# Editing a minibinder against a bacterial oxidoreductase

Our target was a bacterial oxidoreductase, or possibly one domain of it: MRKNIPEPMSPNPFCIQRVQKETHDTFTIDLKPVNGTGDVSFAAGQLNMLYVFGVGEAPISLSGDPINPHLYKHTVREVGIVTKAMRKLKQGEVLGVRGPFGSHWPVERRQ

We began with this minibinder: DVEKEVLKLAEEVFKKYFNGPLDLKRIVIFDNGKHVVVKLNSNGDTEIDAQASKSGDKITDVLFRIRYKNKIKYLWIRFLEDKPYISVF

This is the structural model for those sequences.
Amino acid sequence: MRKNIPEPMSPNPFCIQRVQKETHDTFTIDLKPVNGTGDVSFAAGQLNMLYVFGVGEAPISLSGDPINPHLYKHTVREVGIVTKAMRKLKQGEVLGVRGPFGSHWPVERRQ
Amino acid sequence: DVEKEVLKLAEEVFKKYFNGPLDLKRIVIFDNGKHVVVKLNSNGDTEIDAQASKSGDKITDVLFRIRYKNKIKYLWIRFLEDKPYISVF
């Protein structure tokens, strides 16, 4: 494996910019790509698969205004092991992102 | 298969960047035919967690979190036209 591999990549790793409690069981998490390449984009109704290292992944709807796509914003209910672990993550930590998937059920990506 | 390939990649990456002893014990968490999440449980000094995407029998990318002696590194390996591209964070 060589270190001279060209780097044009948009990474799946995203760095947590902010974690904000909304209610007793709901929080919002703001994500930017780790290496800062490119804008993120999404359409209303889309979701990302968010991966919490060592725990698992969950499909989470995108929130916020798609017209200003400078980061991914997800408002999350703590309903399971992955989302409860996600709530404990802090600014500067990394999680994996796959998506966004379509504005209706992402059938093409869930086979 | 893909899990075997992830283990092989984990060993190669660990040897290249961390230069320490490695004793992996694999736990597969999730495989939906296109994505594999793998926990690689090792001794108390090392923990490796991976998420891989696949196309057929081939890995298209792997995202690693490697913890070794209280240091954490994140690695993203992408295969574009069978060439690996590695980012370290």

Every structure and outcome here was a computed prediction, with nothing measured at the bench.

## Trial 1: K34V/R78H

For binding to the target, K34V/R78H was predicted to be detrimental. The binder's loop residue K34 had only grazed target E108, and R78, on strand 5, had grazed target M9 and S10. Yet the variant could not be placed reliably, which such faint contacts hardly explained. We kept the starting design.

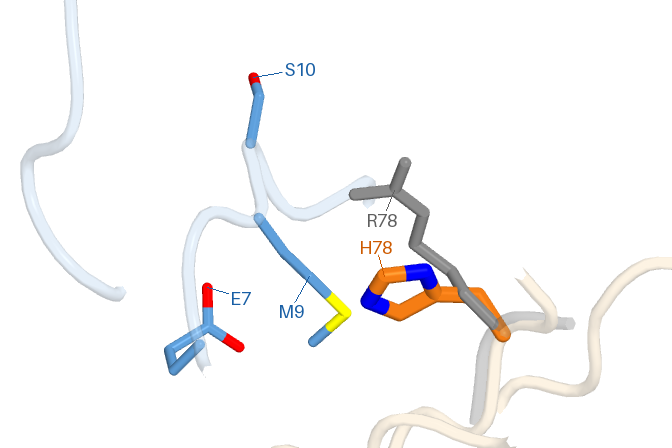
R78H overlaid on the earlier pose, with the old side chain gray, the new one orange, and target E7, M9 and S10 blue. Only one of the repeated predictions is pictured each time, with dashes for its possible hydrogen bonds; the description keeps to bonds found in a majority of the models.

## Trial 2: F64I/Y74L

With F64I/Y74L in place, modelled binding was worse than for the starting design. On strand 5, binder Y74 had rested against target F53 and V94, while binder F64 merely brushed F53. No dependable pose emerged, perhaps because leucine could not replace the broad tyrosine ring.

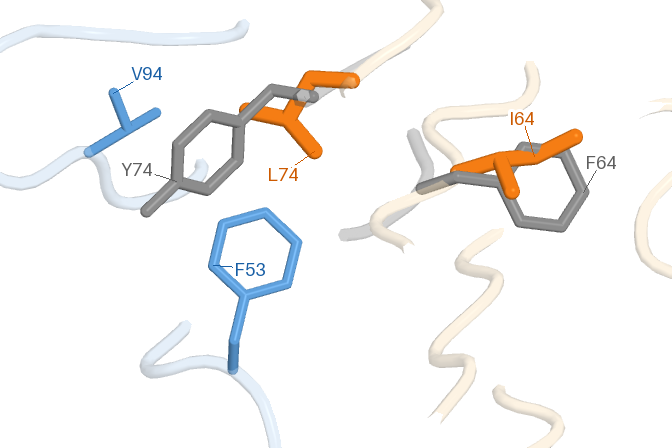
Y74L/F64I overlaid on the earlier pose, beside target F53 and V94.

## Trial 3: Q51L/S87E

Following Q51L/S87E, the complex showed greatly improved predicted binding. On strand 3, binder Q51 had touched target Y51 and hydrogen-bonded to E57; leucine instead lay against target P11 and Y51. On strand 6, S87E gave up a hydrogen bond to target E7. The pose shifted, and binder D61 gained one to target S10.

Leucine plausibly suited those two rings better than a polar amide, though neither edit was tested alone. This became the best design so far.

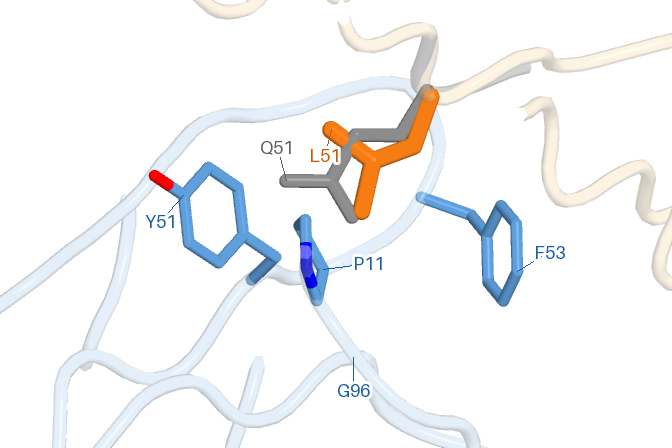
Q51L with target P11, Y51, F53 and G96, the old binder overlaid on the new pose.

## Trial 4: V36N/W76Y

With V36N/W76Y, binding was expected to fall far below the best design so far. Binder W76, on strand 5, had covered target N12 and P13; the smaller tyrosine reached only P13. The binder moved, losing packing against target R98 and G54. Its position 36 made no lasting target contact either way, but could have mattered indirectly.

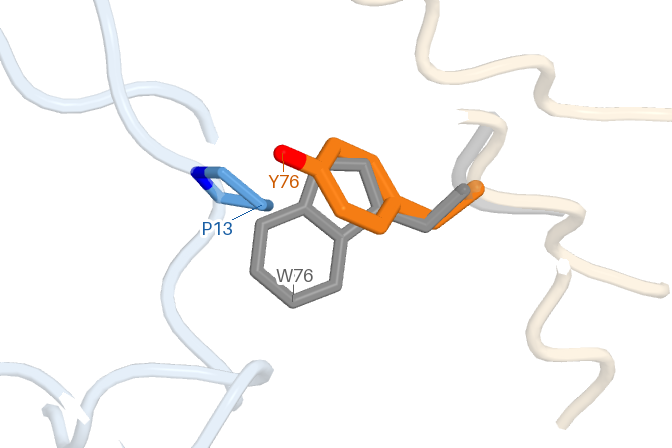
W76Y with target P13, the old binder overlaid on the new pose.

## Trial 5: F30L/D49Y/L63V

For F30L/D49Y/L63V, the computed verdict was strongly destabilizing for binding. Binder F30 had met target E57, binder D49 target F53 and G54, and binder L63 target P11, P13 and F53. With three strands altered and no trustworthy pose, we could not single out a cause.

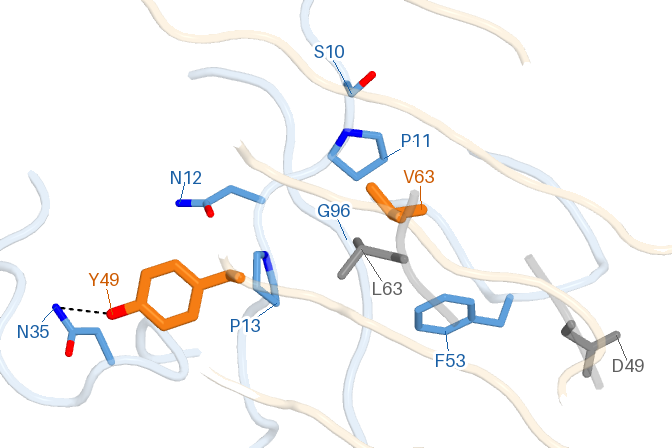
L63V/D49Y with target residues including P11, P13 and F53.

## Trial 6: Y74W/F89Q

Once the binder acquired Y74W/F89Q, the complex was predicted to be much less stable. Binder Y74 had contacted target F53 and V94, also hydrogen-bonding to the V94 backbone. On strand 6, binder F89 had covered target P13, V34 and V94. Placement became uncertain; a bulkier ring and a polar amide may have fitted this greasy patch poorly.

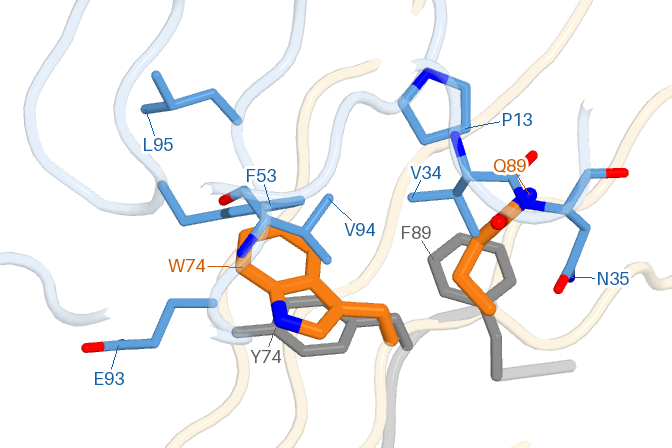
Y74W/F89Q overlaid on the earlier pose, near target P13, V34, F53 and V94.

## Trial 7: H35Q/R78K

H35Q/R78K was detrimental to predicted binding. In the binder's loop, glutamine kept histidine's contacts with target Y51 and R98 and added P11. Lysine lost only arginine's slight touch on target P6. Here the contacts offered no clear explanation.

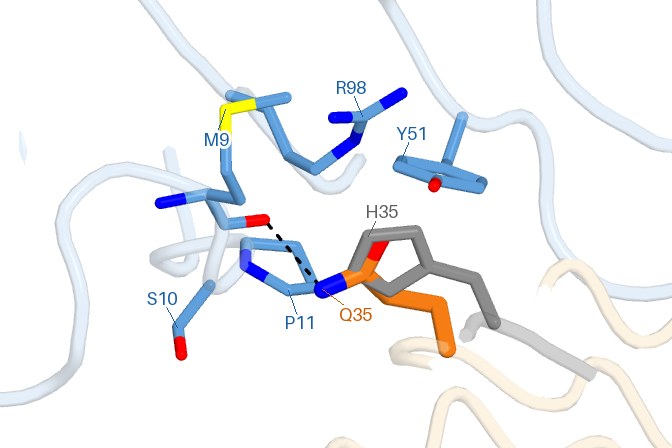
H35Q with target M9, S10, P11, Y51 and R98.

## Trial 8: K39M/Y74F

With K39M/Y74F in place, the target was predicted to be engaged far worse than by the best design so far, and no reliable pose appeared. Binder K39, on strand 2, had only skimmed target G54. Y74F kept the ring but removed the hydroxyl, so losing the hydrogen bond to the target's V94 backbone was one possible cause.

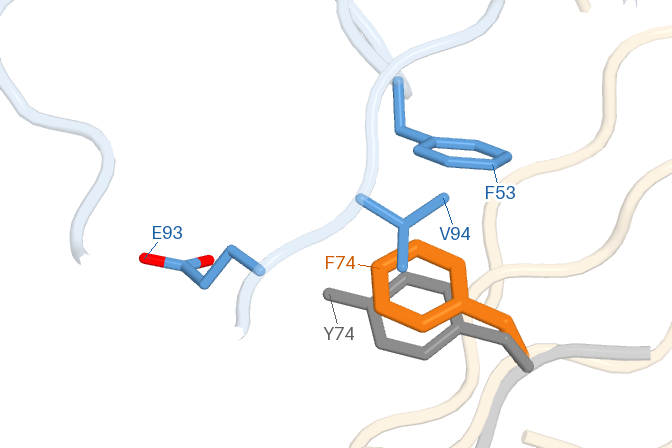
Y74F overlaid on the earlier pose, beside target F53, E93 and V94.

## Trial 9: L51E/R65N

Following L51E/R65N, modelled binding was severely impaired. Binder L51 had nestled against target P11 and Y51, where a charge was probably unwelcome. On strand 4, binder R65 had lain against target F53 and formed a salt bridge with E93, which neutral asparagine could not do. The variant's position remained unresolved.

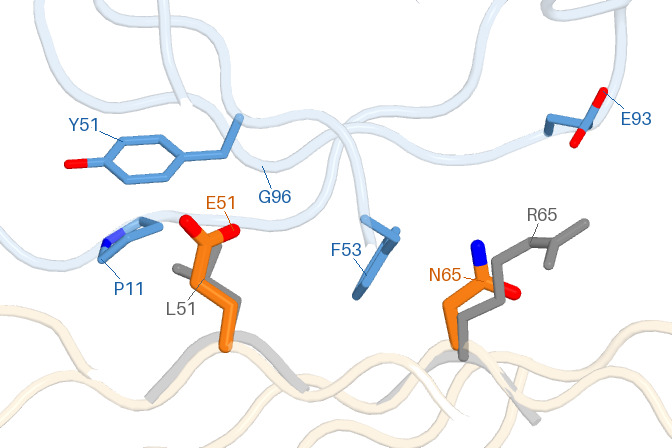
L51E/R65N overlaid on the earlier pose, near target P11, Y51, F53 and E93.

## Trial 10: V37F/S55K/D61V

With V37F/S55K/D61V, binding was expected to increase. On strand 2, binder V37 had contacted target G54; phenylalanine reached target Y51 and E57. On strand 4, D61V traded a hydrogen bond to target S10 for packing against S10 and P11. Binder position 55 made no steady contact before or after.

As the pose adjusted, binder S53 and W76 hydrogen-bonded to the target backbone at M9 and P11, respectively. Added nonpolar surface may have helped, and we carried all three edits forward.

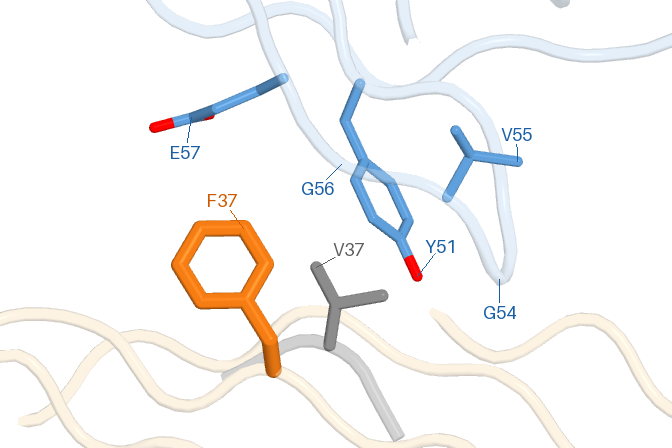
V37F with target Y51, G54, V55, G56 and E57.

## Trial 11: H35M/F37Q/K39R

For H35M/F37Q/K39R, the computed verdict was roughly neutral. Methionine kept histidine's packing against target R98 and added P11, but lost the R98 hydrogen bond. Glutamine retained target Y51 while ceding E57 to binder L51. Arginine gained a backbone hydrogen bond to target G54, and binder S53 lost its own to target M9. Gains and losses perhaps cancelled, and we stayed with the trial 10 design.

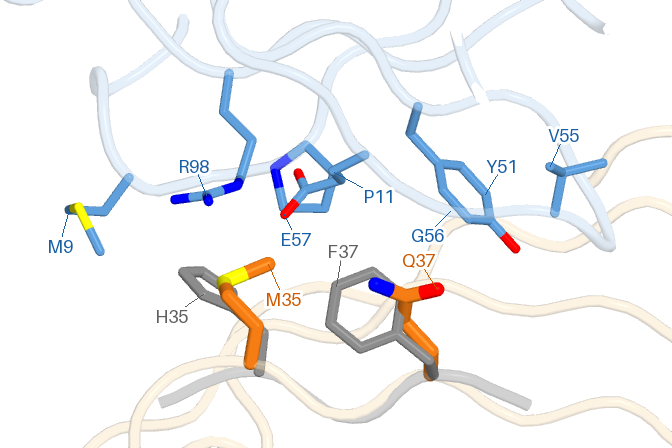
H35M/F37Q with target residues including P11, Y51, E57 and R98.

## Trial 12: L63Y/R65Q

Once the binder acquired L63Y/R65Q, the predicted complex was far less stable, with no convincing pose. Both edits sat on strand 4, where L63 had fitted among target P11, P13 and F53, and binder R65 had leaned on that same F53. Tyrosine may have been the wrong shape, or glutamine too short.

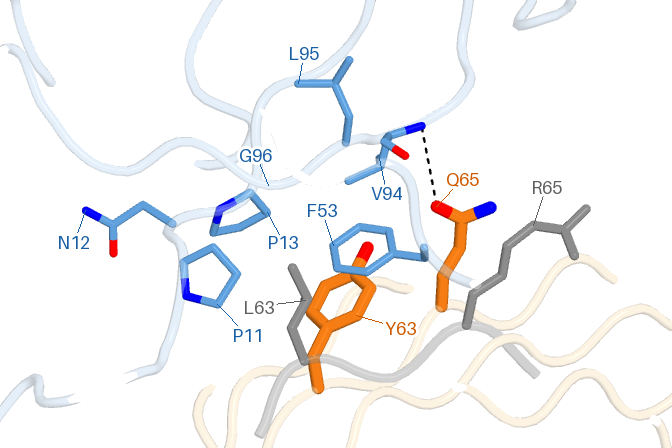
L63Y/R65Q with target residues including P11, P13 and F53.

## Trial 13: H35T/T60H

For predicted binding, H35T/T60H was beneficial. Threonine in the loop still rested against target R98, without histidine's hydrogen bond. On strand 4, binder T60 had lacked a steady partner, whereas histidine hydrogen-bonded to target E7.

Elsewhere, binder F37 exchanged target E57 for G54 and V55, binder S53 moved its hydrogen bond from target M9 to S10, and binder L51 left target P11. The bond to E7 was a plausible contributor, and the pair entered the best design so far.

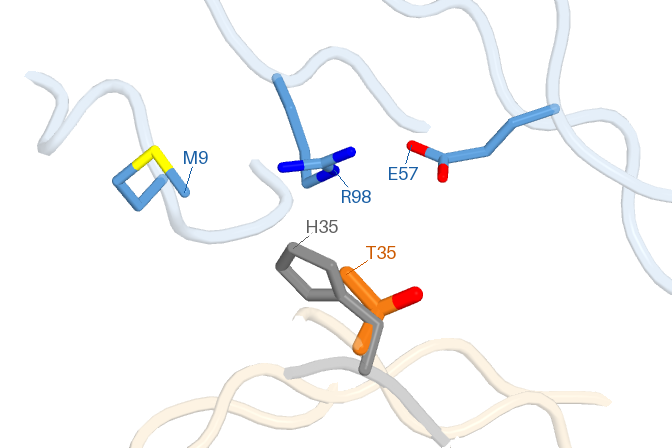
H35T with target M9, E57 and R98.

## Trial 14: F37L/A50Q/Y74F

With F37L/A50Q/Y74F in place, modelled engagement of the target was far worse. Binder F37 had spanned target Y51 and G54 through G56, the backbone of binder A50 had hydrogen-bonded to target Y51, and binder Y74 had met target F53 and V94. Without a credible new pose, all three edits remained suspects.

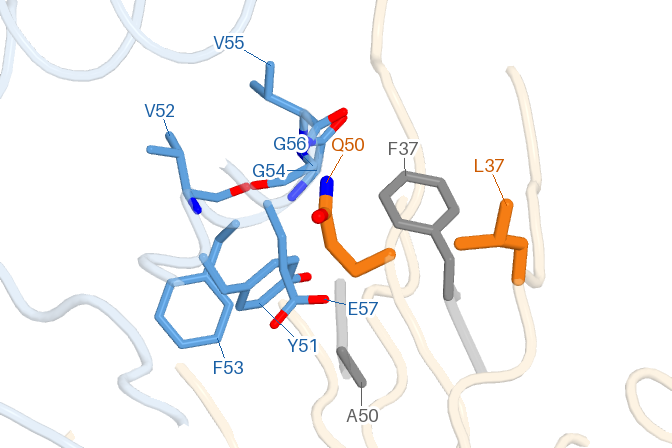
F37L/A50Q overlaid on the earlier pose, along target Y51 through E57.

## Trial 15: Y74D/R78Q

Following Y74D/R78Q, predicted binding was greatly impaired. Aspartate lost tyrosine's contacts with target F53 and V94, and glutamine lost arginine's faint touch on target K3. The binder shifted, giving up further contacts with target Y51, F53 and G54. A small, charged side chain probably made a poor substitute for the ring.

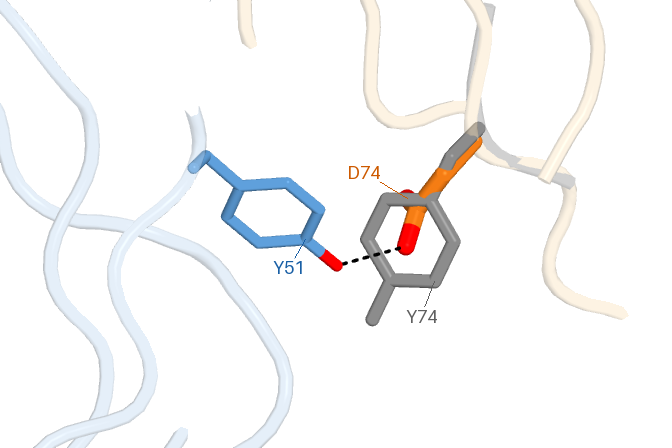
Y74D with target Y51, the old binder overlaid on the new pose.

## Trial 16: A52S/L63I

With A52S/L63I, binding was expected to drop sharply. Isoleucine kept leucine's target partners, P11, P13 and F53, and even added N12, while serine on strand 3 lost only a brush with P11. But the pose moved. Although binder Y74 gained a backbone hydrogen bond to target V94, binder T35 left target R98, and binder F37 left target G54 and V55. Different branching may have changed how the sheet sat.

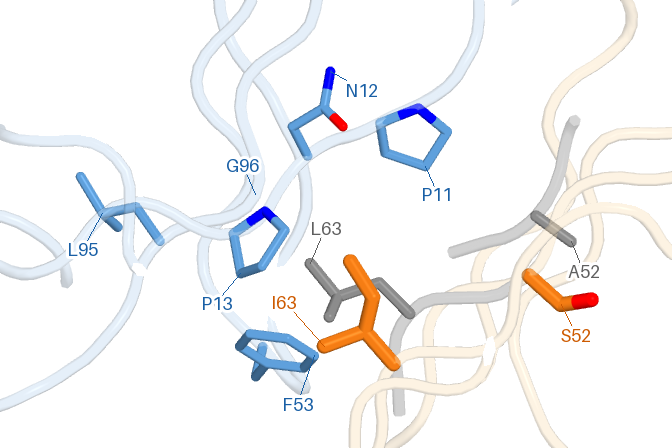
L63I/A52S with target residues including P11, N12, P13 and F53.

## Trial 17: T35M/F37L/F64N

For T35M/F37L/F64N, the computed verdict was heavily destabilizing for binding. Methionine added target P11 to R98, and binder position 64 still only grazed target F53. Leucine kept target Y51 and G54 but lost V55 and G56. The repositioned binder gained contacts, including a salt bridge from its D31 to target R98, yet lost hydrogen bonds to target Y51 and S10. Those losses may have outweighed the gains.

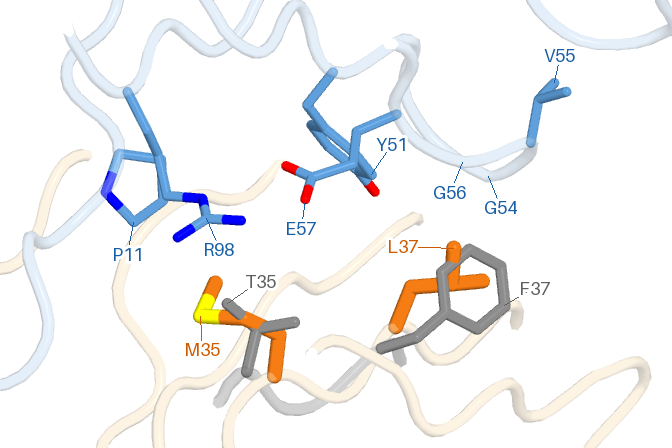
F37L/T35M with target P11, Y51, G54 through E57, and R98.

## Trial 18: T35Y/E87G

Once the binder acquired T35Y/E87G, the complex was predicted to be much less stable, and its arrangement was uncertain. Binder T35 had touched target R98, while binder E87 scarcely reached target N35. Tyrosine might have crowded the loop, or glycine might have loosened strand 6.

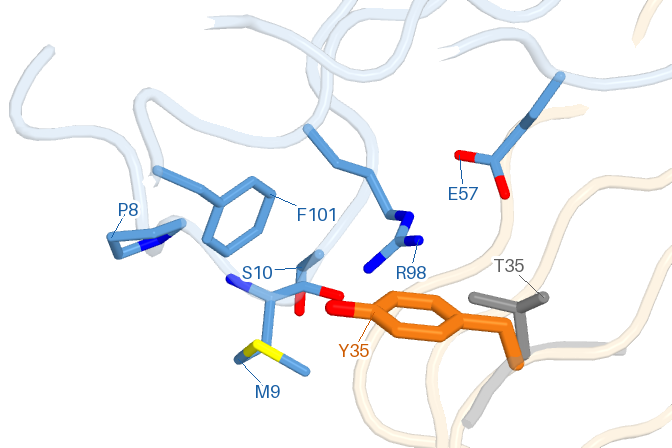
T35Y overlaid on the earlier pose, near target M9, E57, R98 and F101.

## Trial 19: T35Y/S53W/W76V

T35Y/S53W/W76V was highly detrimental to predicted binding. Tyrosine added contact with target P11 and a hydrogen bond to R98. On strand 3, tryptophan replaced serine's hydrogen bond to target S10 with packing across M9 through P11 and R98. Valine, however, lost all of binder W76's contacts with target P11, N12 and P13, and the shifted binder shed packing against target G54 and V55. The new contacts apparently could not compensate.

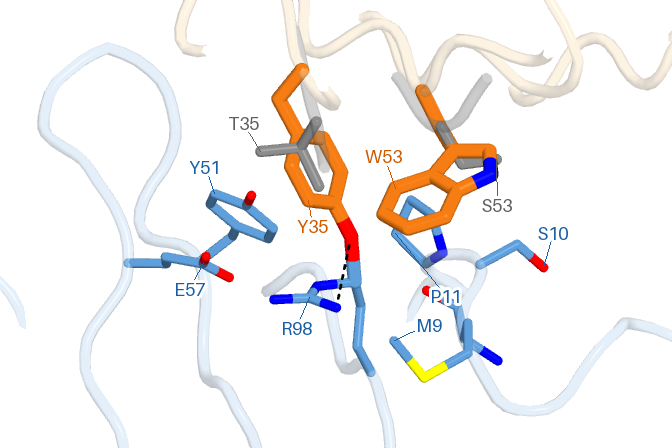
S53W/T35Y with target M9, S10, P11, Y51, E57 and R98.

## What the predictions favored

The overall best came from trial 13. It carried H35T/V37F/Q51L/S55K/T60H/D61V/S87E, had a confidently modelled interface, and was predicted to bind far better than the start.

Its sequence was: DVEKEVLKLAEEVFKKYFNGPLDLKRIVIFDNGKTVFVKLNSNGDTEIDALASKKGDKIHVVLFRIRYKNKIKYLWIRFLEDKPYIEVF

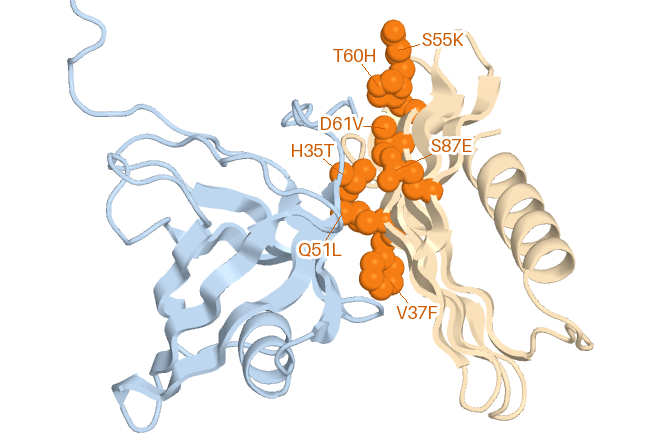
The final complex, with the target pale blue, the binder pale orange, and side chains differing from the start as orange spheres.

So what did this target want? Edits always came in groups, so each preference was an inference. The predictions favored nonpolar and aromatic side chains across the binder's sheet: leucine at 51 against target Y51 and E57, phenylalanine at 37 over target Y51 and G54 through G56, and valine at 61 against target S10 and P11. They also favored keeping binder L63, R65, Y74, W76 and F89 around target P11, P13, F53 and V94. Polar support came from binder H60 to target E7, binder S53 to target S10, and the binder's A50 backbone to target Y51, with a compact binder T35 beside target R98.

And what should we avoid? Every variant replacing binder L63, R65, Y74 or W76 fared worse in the predictions, even with conservative substitutions. So did those with a negative charge at 51, leucine at 37 or tyrosine at 35. The favored designs added contacts while leaving that central set of side chains in place.